# Antibody Fv variants against Sm D3

The target is small nuclear ribonucleoprotein Sm D3 from Pichiaceae.

Target sequence: MGISVPIKLLNEAQGHIISLELNNGISYRGKLIEAEDNMNVQLKDVVVIGKDGSTQKASQVYIRGSQIQFFSLPEILVHAPMFETSKGQVSKKN

Starting Fv, numbered sequentially along each chain: VH: EVQLVQSGAEVKKPGASVKVSCKASGYTFTESVMHWVRQAPGQGLEWIGGILIIKGATKYRRKFQGRVTMTADTSTSTVYMELSSLRSEDTAVYYCTRLAPAVSEPGSAYWGQGTLVTVSS VL: DVQVTQSPSSLSASVGDRVTITCRSSQSLQNKYGLYLLSWYLHKPGKAPQLLIYGASNRASGVPDRFSGSGSGTDFTLTISSLQPEDFATYYCLQRVKAPFTFGQGTKVEIK

In silico complex, binder last:
Amino acid sequence: MGISVPIKLLNEAQGHIISLELNNGISYRGKLIEAEDNMNVQLKDVVVIGKDGSTQKASQVYIRGSQIQFFSLPEILVHAPMFETSKGQVSKKN
Amino acid sequence: EVQLVQSGAEVKKPGASVKVSCKASGYTFTESVMHWVRQAPGQGLEWIGGILIIKGATKYRRKFQGRVTMTADTSTSTVYMELSSLRSEDTAVYYCTRLAPAVSEPGSAYWGQGTLVTVSS
Amino acid sequence: DVQVTQSPSSLSASVGDRVTITCRSSQSLQNKYGLYLLSWYLHKPGKAPQLLIYGASNRASGVPDRFSGSGSGTDFTLTISSLQPEDFATYYCLQRVKAPFTFGQGTKVEIK
Repeated sequence: MGISVPIKLLNEAQGHIISLELNNGISYRGKLIEAEDNMNVQLKDVVVIGKDGSTQKASQVYIRGSQIQFFSLPEILVHAPMFETSKGQVSKKN
Repeated sequence: EVQLVQSGAEVKKPGASVKVSCKASGYTFTESVMHWVRQAPGQGLEWIGGILIIKGATKYRRKFQGRVTMTADTSTSTVYMELSSLRSEDTAVYYCTRLAPAVSEPGSAYWGQGTLVTVSS
Repeated sequence: DVQVTQSPSSLSASVGDRVTITCRSSQSLQNKYGLYLLSWYLHKPGKAPQLLIYGASNRASGVPDRFSGSGSGTDFTLTISSLQPEDFATYYCLQRVKAPFTFGQGTKVEIK
């Protein structure tokens, strides 16, 4: 199973905290700094989560897209249009 | 182990209000959208609305606009749906749900167990 | 509002049968990223709905591969290649391209 994420969506995730899991089961969570057209990504302020649940930190990580099984992107990126109102105003009161 | 646990069944009279809770666990609550869907007896599924947790922004189906309020408490990972001016046709099972994954992530869409709200005079 | 219409409204079938259910929308369900925001759910009385298919064709985790989804634009199909006893239920499609999100009216699959 490979990744199936539109590059336009991944590019819009730049600047957000994202998660991803590699084919070997290791997970990364960090701020997406850059995404390349081939799904290679650079993350900053990264927590690396081993298959056993152990964690370690890294300041920056470059990950090849071919190693990525899937991304976890913020749901706001896909659903943001439904919450947009004229001029970007978000209503909190009904 | 994603879980959505809803409050118990309610019996209400017409004109009253009901507030149903949905406690979430097992995922990053603040980065998500929670939706509410209902099913009246003998009817299909009906989307009521949704709330973007981190911002508290809401969107409601027009027929519920003015009667429904959705709120979230991030400290308890709980979403609430309040429906006012109840009528007999509001009798239904109400579900909180994430509906579906955003992209090819492993997380599954989860549904709460449902809360039966009965409106009778 | 985006309307979605399922066909048929009900059907009778036997275990082992191939079943197809269609969902037609009043407008394209493709969003700006090229994703089709159409999902399929299975619903049994007394239980919460279960996600089967998202993105028109992606099986949800834990869903048997006898379930498949296909389609694009406005026309979508759920196929059950060989019906099993646990598959007798009501099936719904859902569009999420534009609020308000709308379910089809449902397709009840009954044992013959």

All structures and binding changes here are computed, not measured, and reflect how a structure prediction rates each variant's interface.

## Variant 1

The heavy chain takes asparagine in place of Pro101, threonine in place of Val103 and glutamate in place of Ser104, all in CDR-H3, and CDR-L3 takes glutamine in place of light-chain Arg96. The variant scores above the starting design and becomes the reference.

The pose shifts. Where heavy-chain Val103 touched target Val5, Thr103 hydrogen-bonds to the backbone of target Leu73 and rests against Leu73, Pro74 and Val78. Heavy-chain Asn101 reaches target Glu75, while heavy-chain Glu104 stays peripheral and the bond from light-chain Arg96 to target His79 disappears. Threonine's combined hydroxyl and methyl plausibly suit this loop, though no replacement is tested alone.

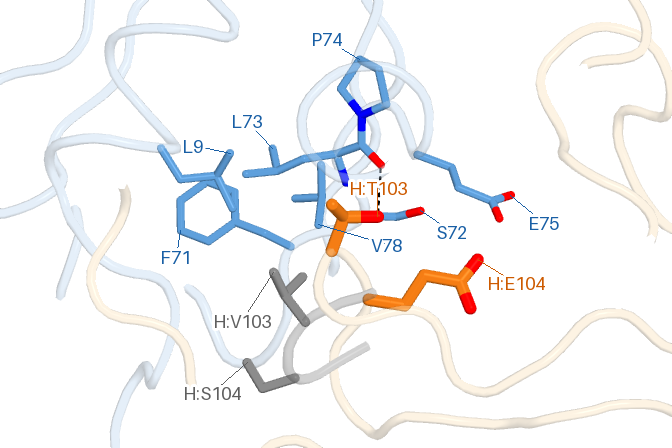
Threonine and glutamate in place of heavy-chain Val103 and Ser104 near target Leu73, Pro74 and Val78, with old side chains gray, new ones orange and target residues blue. Here and below, any dashes link polar atoms that lie close in one sampled model; some don't hold up in repeat predictions, and the text doesn't count them.

## Variant 2

Valine in place of light-chain Phe101, in CDR-L3, is predicted to improve binding and is carried forward. Both side chains contact target Met82, and heavy-chain Val33 now settles against target His79. The smaller hydrophobic group may let this helical stretch sit closer.

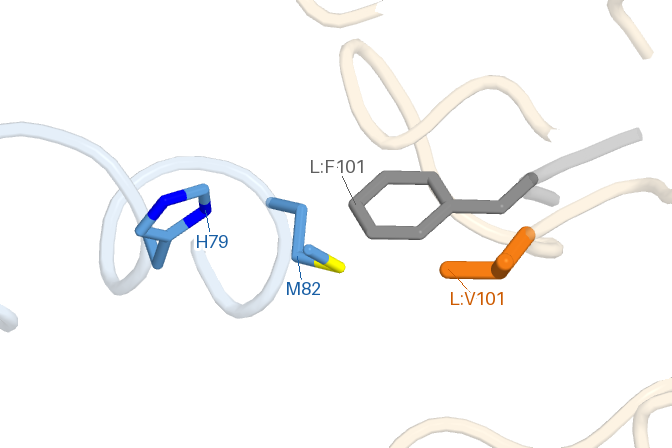
Valine in place of light-chain Phe101, beside target His79 and Met82.

## Variant 3

Three heavy-chain replacements, isoleucine in place of Val33, lysine in place of Glu105 and serine in place of Ala109, score level with the reference, which stays.

Heavy-chain Lys105 gives up glutamate's hydrogen bonds to target Ser4, Val5 and Phe71 but bonds through its backbone to Ser72. Heavy-chain Ile33 trades a backbone bond to target Glu75 for packing, and position 109 remains out of contact. New bonds from CDR-H3 to target Leu73 and His79 may offset the losses.

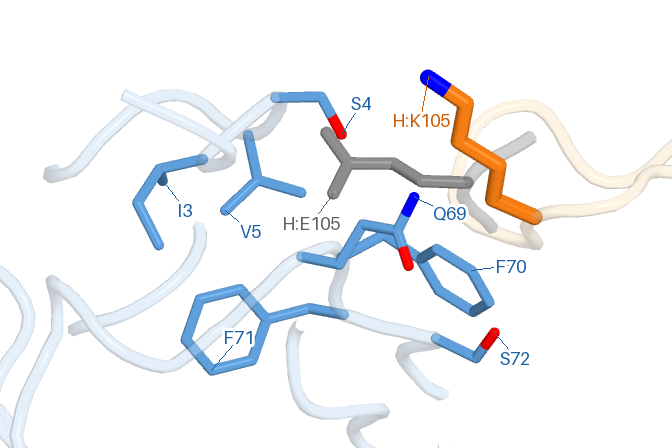
Lysine in place of heavy-chain Glu105, near target Ser4, Val5, Phe70 and Ser72.

## Variant 4

Methionine in place of heavy-chain Asn101 leaves predicted binding about the same and is not kept. Either residue lies against target Glu75, suggesting that this contact does not need an amide.

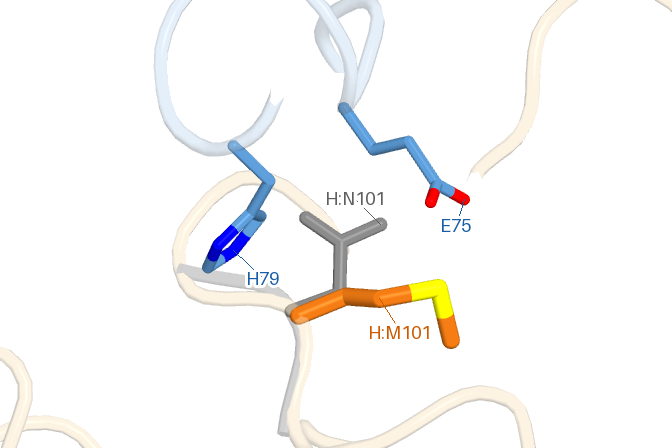
Methionine in place of heavy-chain Asn101, with target Glu75 and His79.

## Variant 5

With asparagine in place of heavy-chain Pro106, the variant scores on a par with the reference, so proline stays. This CDR-H3 position loses its contact with target Phe70, while heavy-chain Glu105 gains one with target Ile3. The proline contact seems either minor or readily compensated.

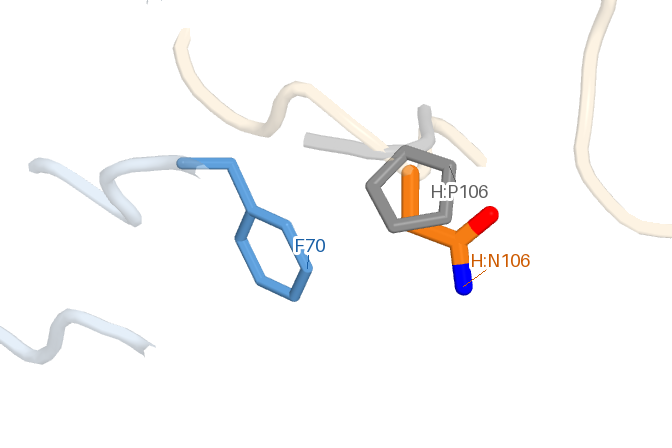
Asparagine in place of heavy-chain Pro106, near target Phe70.

## Variant 6

This variant has isoleucine in place of heavy-chain Leu52, lysine in place of heavy-chain Glu105 and isoleucine in place of light-chain Leu35. Predicted binding is essentially unchanged, and the reference stands.

Heavy-chain Ile52 preserves the CDR-H2 contacts with target Ala80 and Phe83. Light-chain Ile35 keeps target Pro6 but loses Val78. The hydrogen bonds of heavy-chain Glu105 again look dispensable, although a salt bridge gained between heavy-chain Glu31 and target Arg29 could mask a cost.

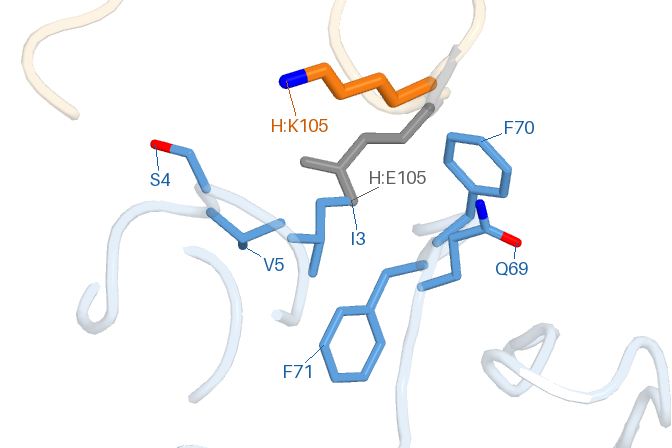
Lysine in place of heavy-chain Glu105, with target Ile3, Ser4, Phe70 and Phe71.

## Variant 7

Asparagine in place of heavy-chain Val33 comes with asparagine in place of light-chain Tyr33 and tryptophan in place of light-chain Leu35. The combination scores far below the reference and is dropped.

No reliable pose emerges, so only the old contacts can be read. Heavy-chain Val33 lay against target His79 and Phe83, and the two CDR-L1 residues covered target Pro6, Lys8, Leu9, Glu12 and Val78. Polar asparagines may fail to replace that packing, and tryptophan may crowd it, but their effects cannot be separated.

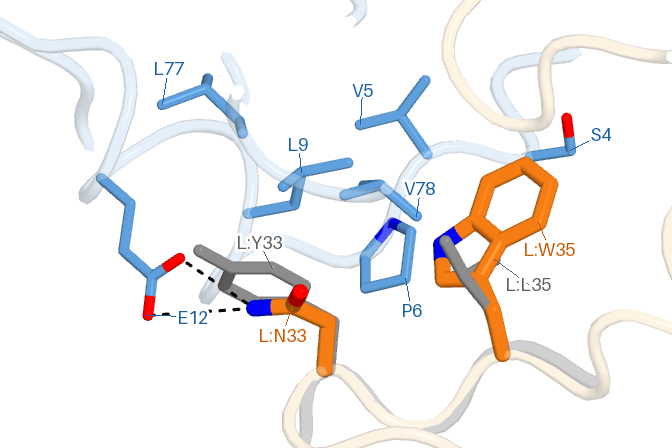
Asparagine and tryptophan in place of light-chain Tyr33 and Leu35, near target Pro6, Leu9, Glu12 and Val78.

## Variant 8

Leucine in place of heavy-chain Ala100, in CDR-H3, is predicted to impair binding, and alanine is retained. Alanine only grazes target His79, whereas leucine bonds to it through its backbone. The contacts do not explain the decline.

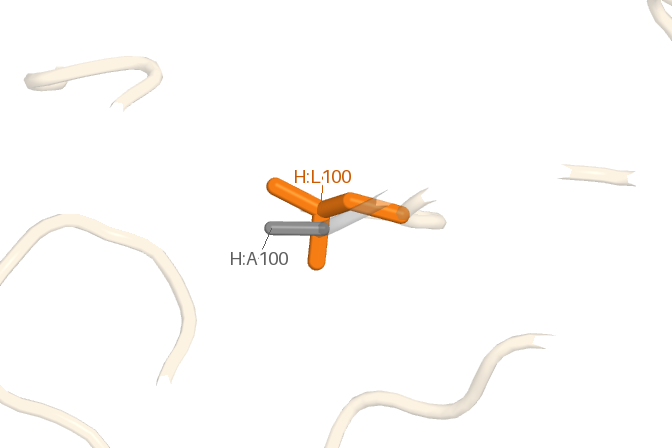
Leucine in place of heavy-chain Ala100, with no target residue near enough to draw.

## Variant 9

The replacements are lysine in place of heavy-chain Ser32, leucine in place of heavy-chain Lys59 and serine in place of light-chain Asn31. This variant is predicted to bind worse and is set aside.

In CDR-H2, Leu59 adds target Met82 to lysine's contact with Phe83, but heavy-chain His35 and Val33 lose target Met82 and His79, respectively. Heavy-chain position 32 still only brushes target Glu75, and light-chain position 31 loses a faint contact with target Val78. Disturbed packing along the helix may outweigh the gains, which include a backbone bond to target Ser91.

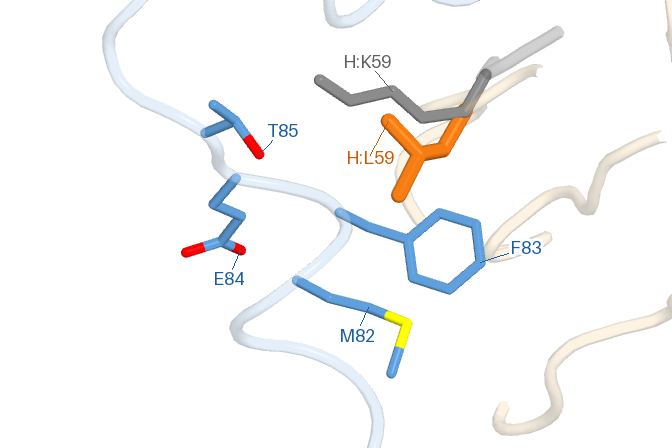
Leucine in place of heavy-chain Lys59, beside target Met82, Phe83 and Glu84.

## Variant 10

The heavy chain receives valine in place of His35, methionine in place of Gly50, tryptophan in place of Leu52 and threonine in place of Ala102. Together they score below the reference, and none is kept.

The bulkier CDR-H2 touches more of the target, with Met50 on target Met82 and Phe83, and Trp52 extending to target Ile76. However, heavy-chain Val35 loses target Met82, and heavy-chain Thr102 lacks alanine's backbone bond to target His79. Extra hydrophobic bulk apparently does not make up for the original fit.

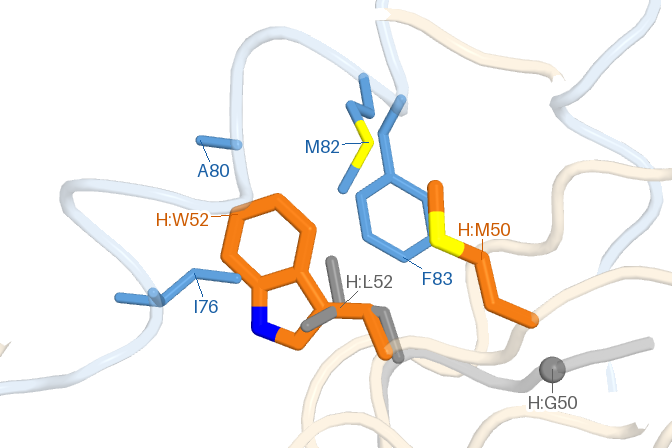
Tryptophan and methionine in place of heavy-chain Leu52 and Gly50, with target Ile76, Ala80, Met82 and Phe83.

## Variant 11

Proline in place of heavy-chain Glu105 joins asparagine in place of light-chain Tyr36 and isoleucine in place of light-chain Gly55. The variant is predicted to bind better and becomes the reference.

Proline sheds the glutamate's hydrogen bonds and merely skims target Ser72. Neither light-chain position, in CDR-L1 and CDR-L2, holds a steady contact before or after. Elsewhere, heavy-chain Glu104 gains packing with target Leu73 and light-chain Tyr33 with target Pro6, while heavy-chain Asn101 loses its packing with target Glu75. The benefit may be indirect, through loop shape, and cannot be assigned to one replacement.

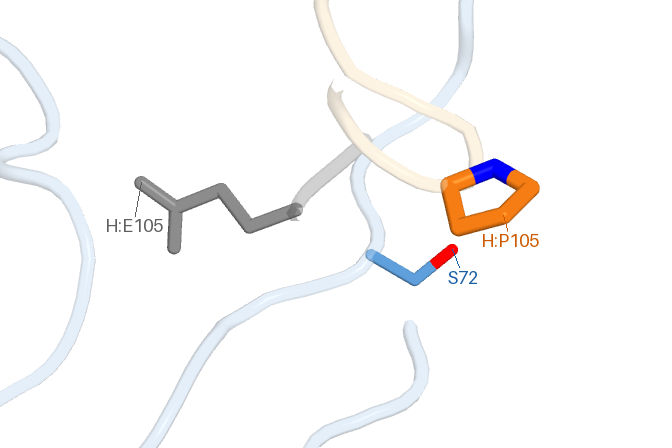
Proline in place of heavy-chain Glu105 near target Ser72, with the old binder overlaid on the new pose.

## Variant 12

Histidine in place of heavy-chain Ser32, in CDR-H1, makes no appreciable difference to predicted binding and is not adopted. It turns a glancing contact with target Glu75 into packing and a hydrogen bond, but heavy-chain Val33 loses target His79. The two changes may cancel.

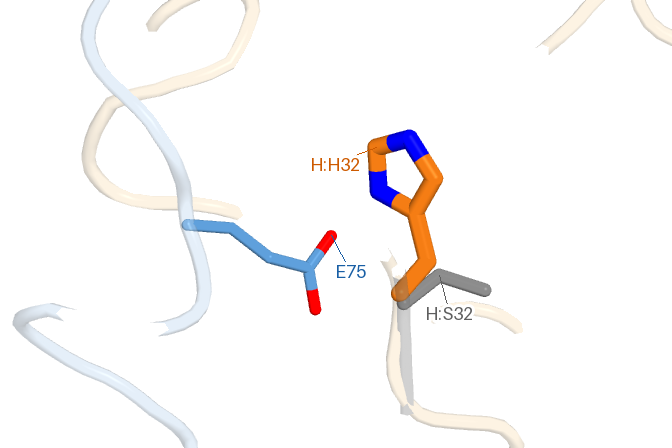
Histidine in place of heavy-chain Ser32, beside target Glu75.

## Variant 13

The heavy chain takes tyrosine in place of Glu31, phenylalanine in place of Arg98 and asparagine in place of Pro105, alongside tryptophan in place of light-chain Leu35. These are predicted to impair binding severely and are discarded.

Heavy-chain Phe98 cannot form arginine's salt bridge with target Glu75, while heavy-chain positions 31 and 105 stay marginal. Light-chain Trp35 spreads from target Pro6 onto Ile3, Leu9 and Val78, yet heavy-chain Val33, His35 and Glu104 each lose packing. The missing charge pair is a plausible cause, as is the tryptophan shared with variant 7.

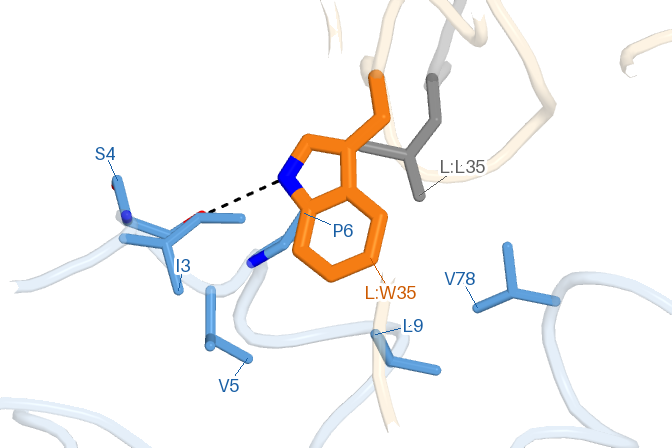
Tryptophan in place of light-chain Leu35, among target Ile3, Pro6, Leu9 and Val78.

## Variant 14

Arginine in place of heavy-chain Glu104 scores below the reference, so glutamate stays. Glutamate lies along target Leu73, Pro74 and Glu75 and hydrogen-bonds to the Glu75 backbone, whereas arginine keeps only Leu73. That fit appears to matter more than relieving the repulsion between neighbouring glutamates.

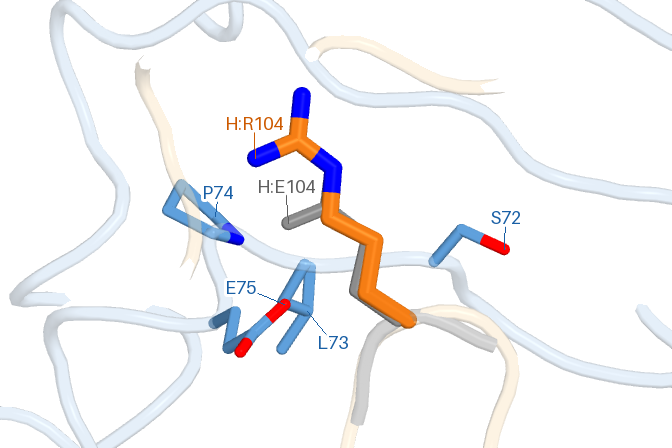
Arginine in place of heavy-chain Glu104, near target Leu73, Pro74 and Glu75.

## Variant 15

With phenylalanine in place of heavy-chain Ile51 and tryptophan in place of both heavy-chain Glu104 and light-chain Lys32, the Fv is predicted to bind far worse. The reference is unchanged.

Heavy-chain Trp104 contacts target Ile18, Ser19, Ser72 and Leu73, abandoning Pro74 and Glu75. Light-chain Trp32 adds packing with target Lys8 and Glu12, and heavy-chain position 51 remains peripheral. Hydrogen bonds from light-chain Tyr33 to target Glu12 and from heavy-chain Lys59 to target Glu84 vanish. Given variant 14, losing heavy-chain Glu104 probably contributes.

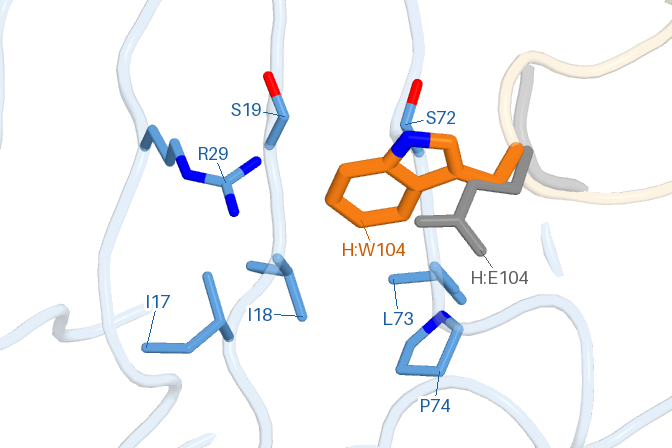
Tryptophan in place of heavy-chain Glu104, with target Ile18, Ser19, Ser72 and Leu73.

## Variant 16

Phenylalanine in place of light-chain Tyr54, a framework residue, scores about even with the reference and is not kept. Removing the hydroxyl costs the contact with target Ile3, which seems to contribute little.

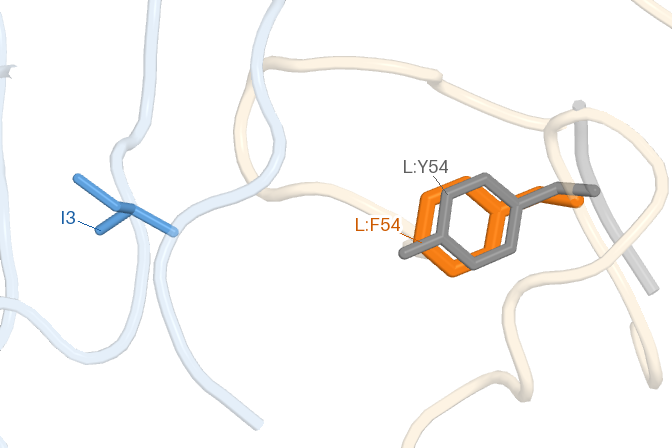
Phenylalanine in place of light-chain Tyr54, near target Ile3.

## The resulting design

Variant 11 is the overall best and scores far above the start, with a confidently predicted interface. It carries heavy-chain Asn101, Thr103, Glu104 and Pro105, and light-chain Asn36, Ile55, Gln96 and Val101.

Final Fv: VH: EVQLVQSGAEVKKPGASVKVSCKASGYTFTESVMHWVRQAPGQGLEWIGGILIIKGATKYRRKFQGRVTMTADTSTSTVYMELSSLRSEDTAVYYCTRLANATEPPGSAYWGQGTLVTVSS VL: DVQVTQSPSSLSASVGDRVTITCRSSQSLQNKYGLNLLSWYLHKPGKAPQLLIYIASNRASGVPDRFSGSGSGTDFTLTISSLQPEDFATYYCLQQVKAPVTFGQGTKVEIK

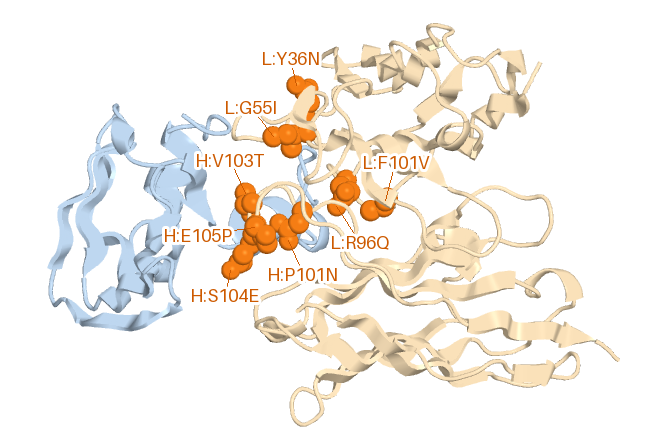
The final complex, with the target pale blue, the binder pale orange and side chains that differ from the start as orange spheres.

The predictions favor a CDR-H3 that hydrogen-bonds along target Leu73 to His79. Heavy-chain Thr103 and Glu104 engage the target backbone, Ala102 bonds to target His79, and Arg98 supplies a positive partner for target Glu75.

Around target Met82 and Phe83, they favor moderately sized, mostly hydrophobic side chains: heavy-chain Val33, His35 and Leu52, and valine over phenylalanine at light-chain position 101. Aromatic Tyr33 and aliphatic Leu35 of the light chain cover the target's Pro6 to Glu12 stretch. Heavy-chain positions 101, 105 and 106 appear more tolerant.

The predictions argue against leucine at heavy-chain position 100 and arginine at 104. Less directly, since the evidence comes from combined replacements, they also disfavor removing heavy-chain Arg98 or light-chain Tyr33, and adding tryptophans that gain new contacts at the expense of established ones.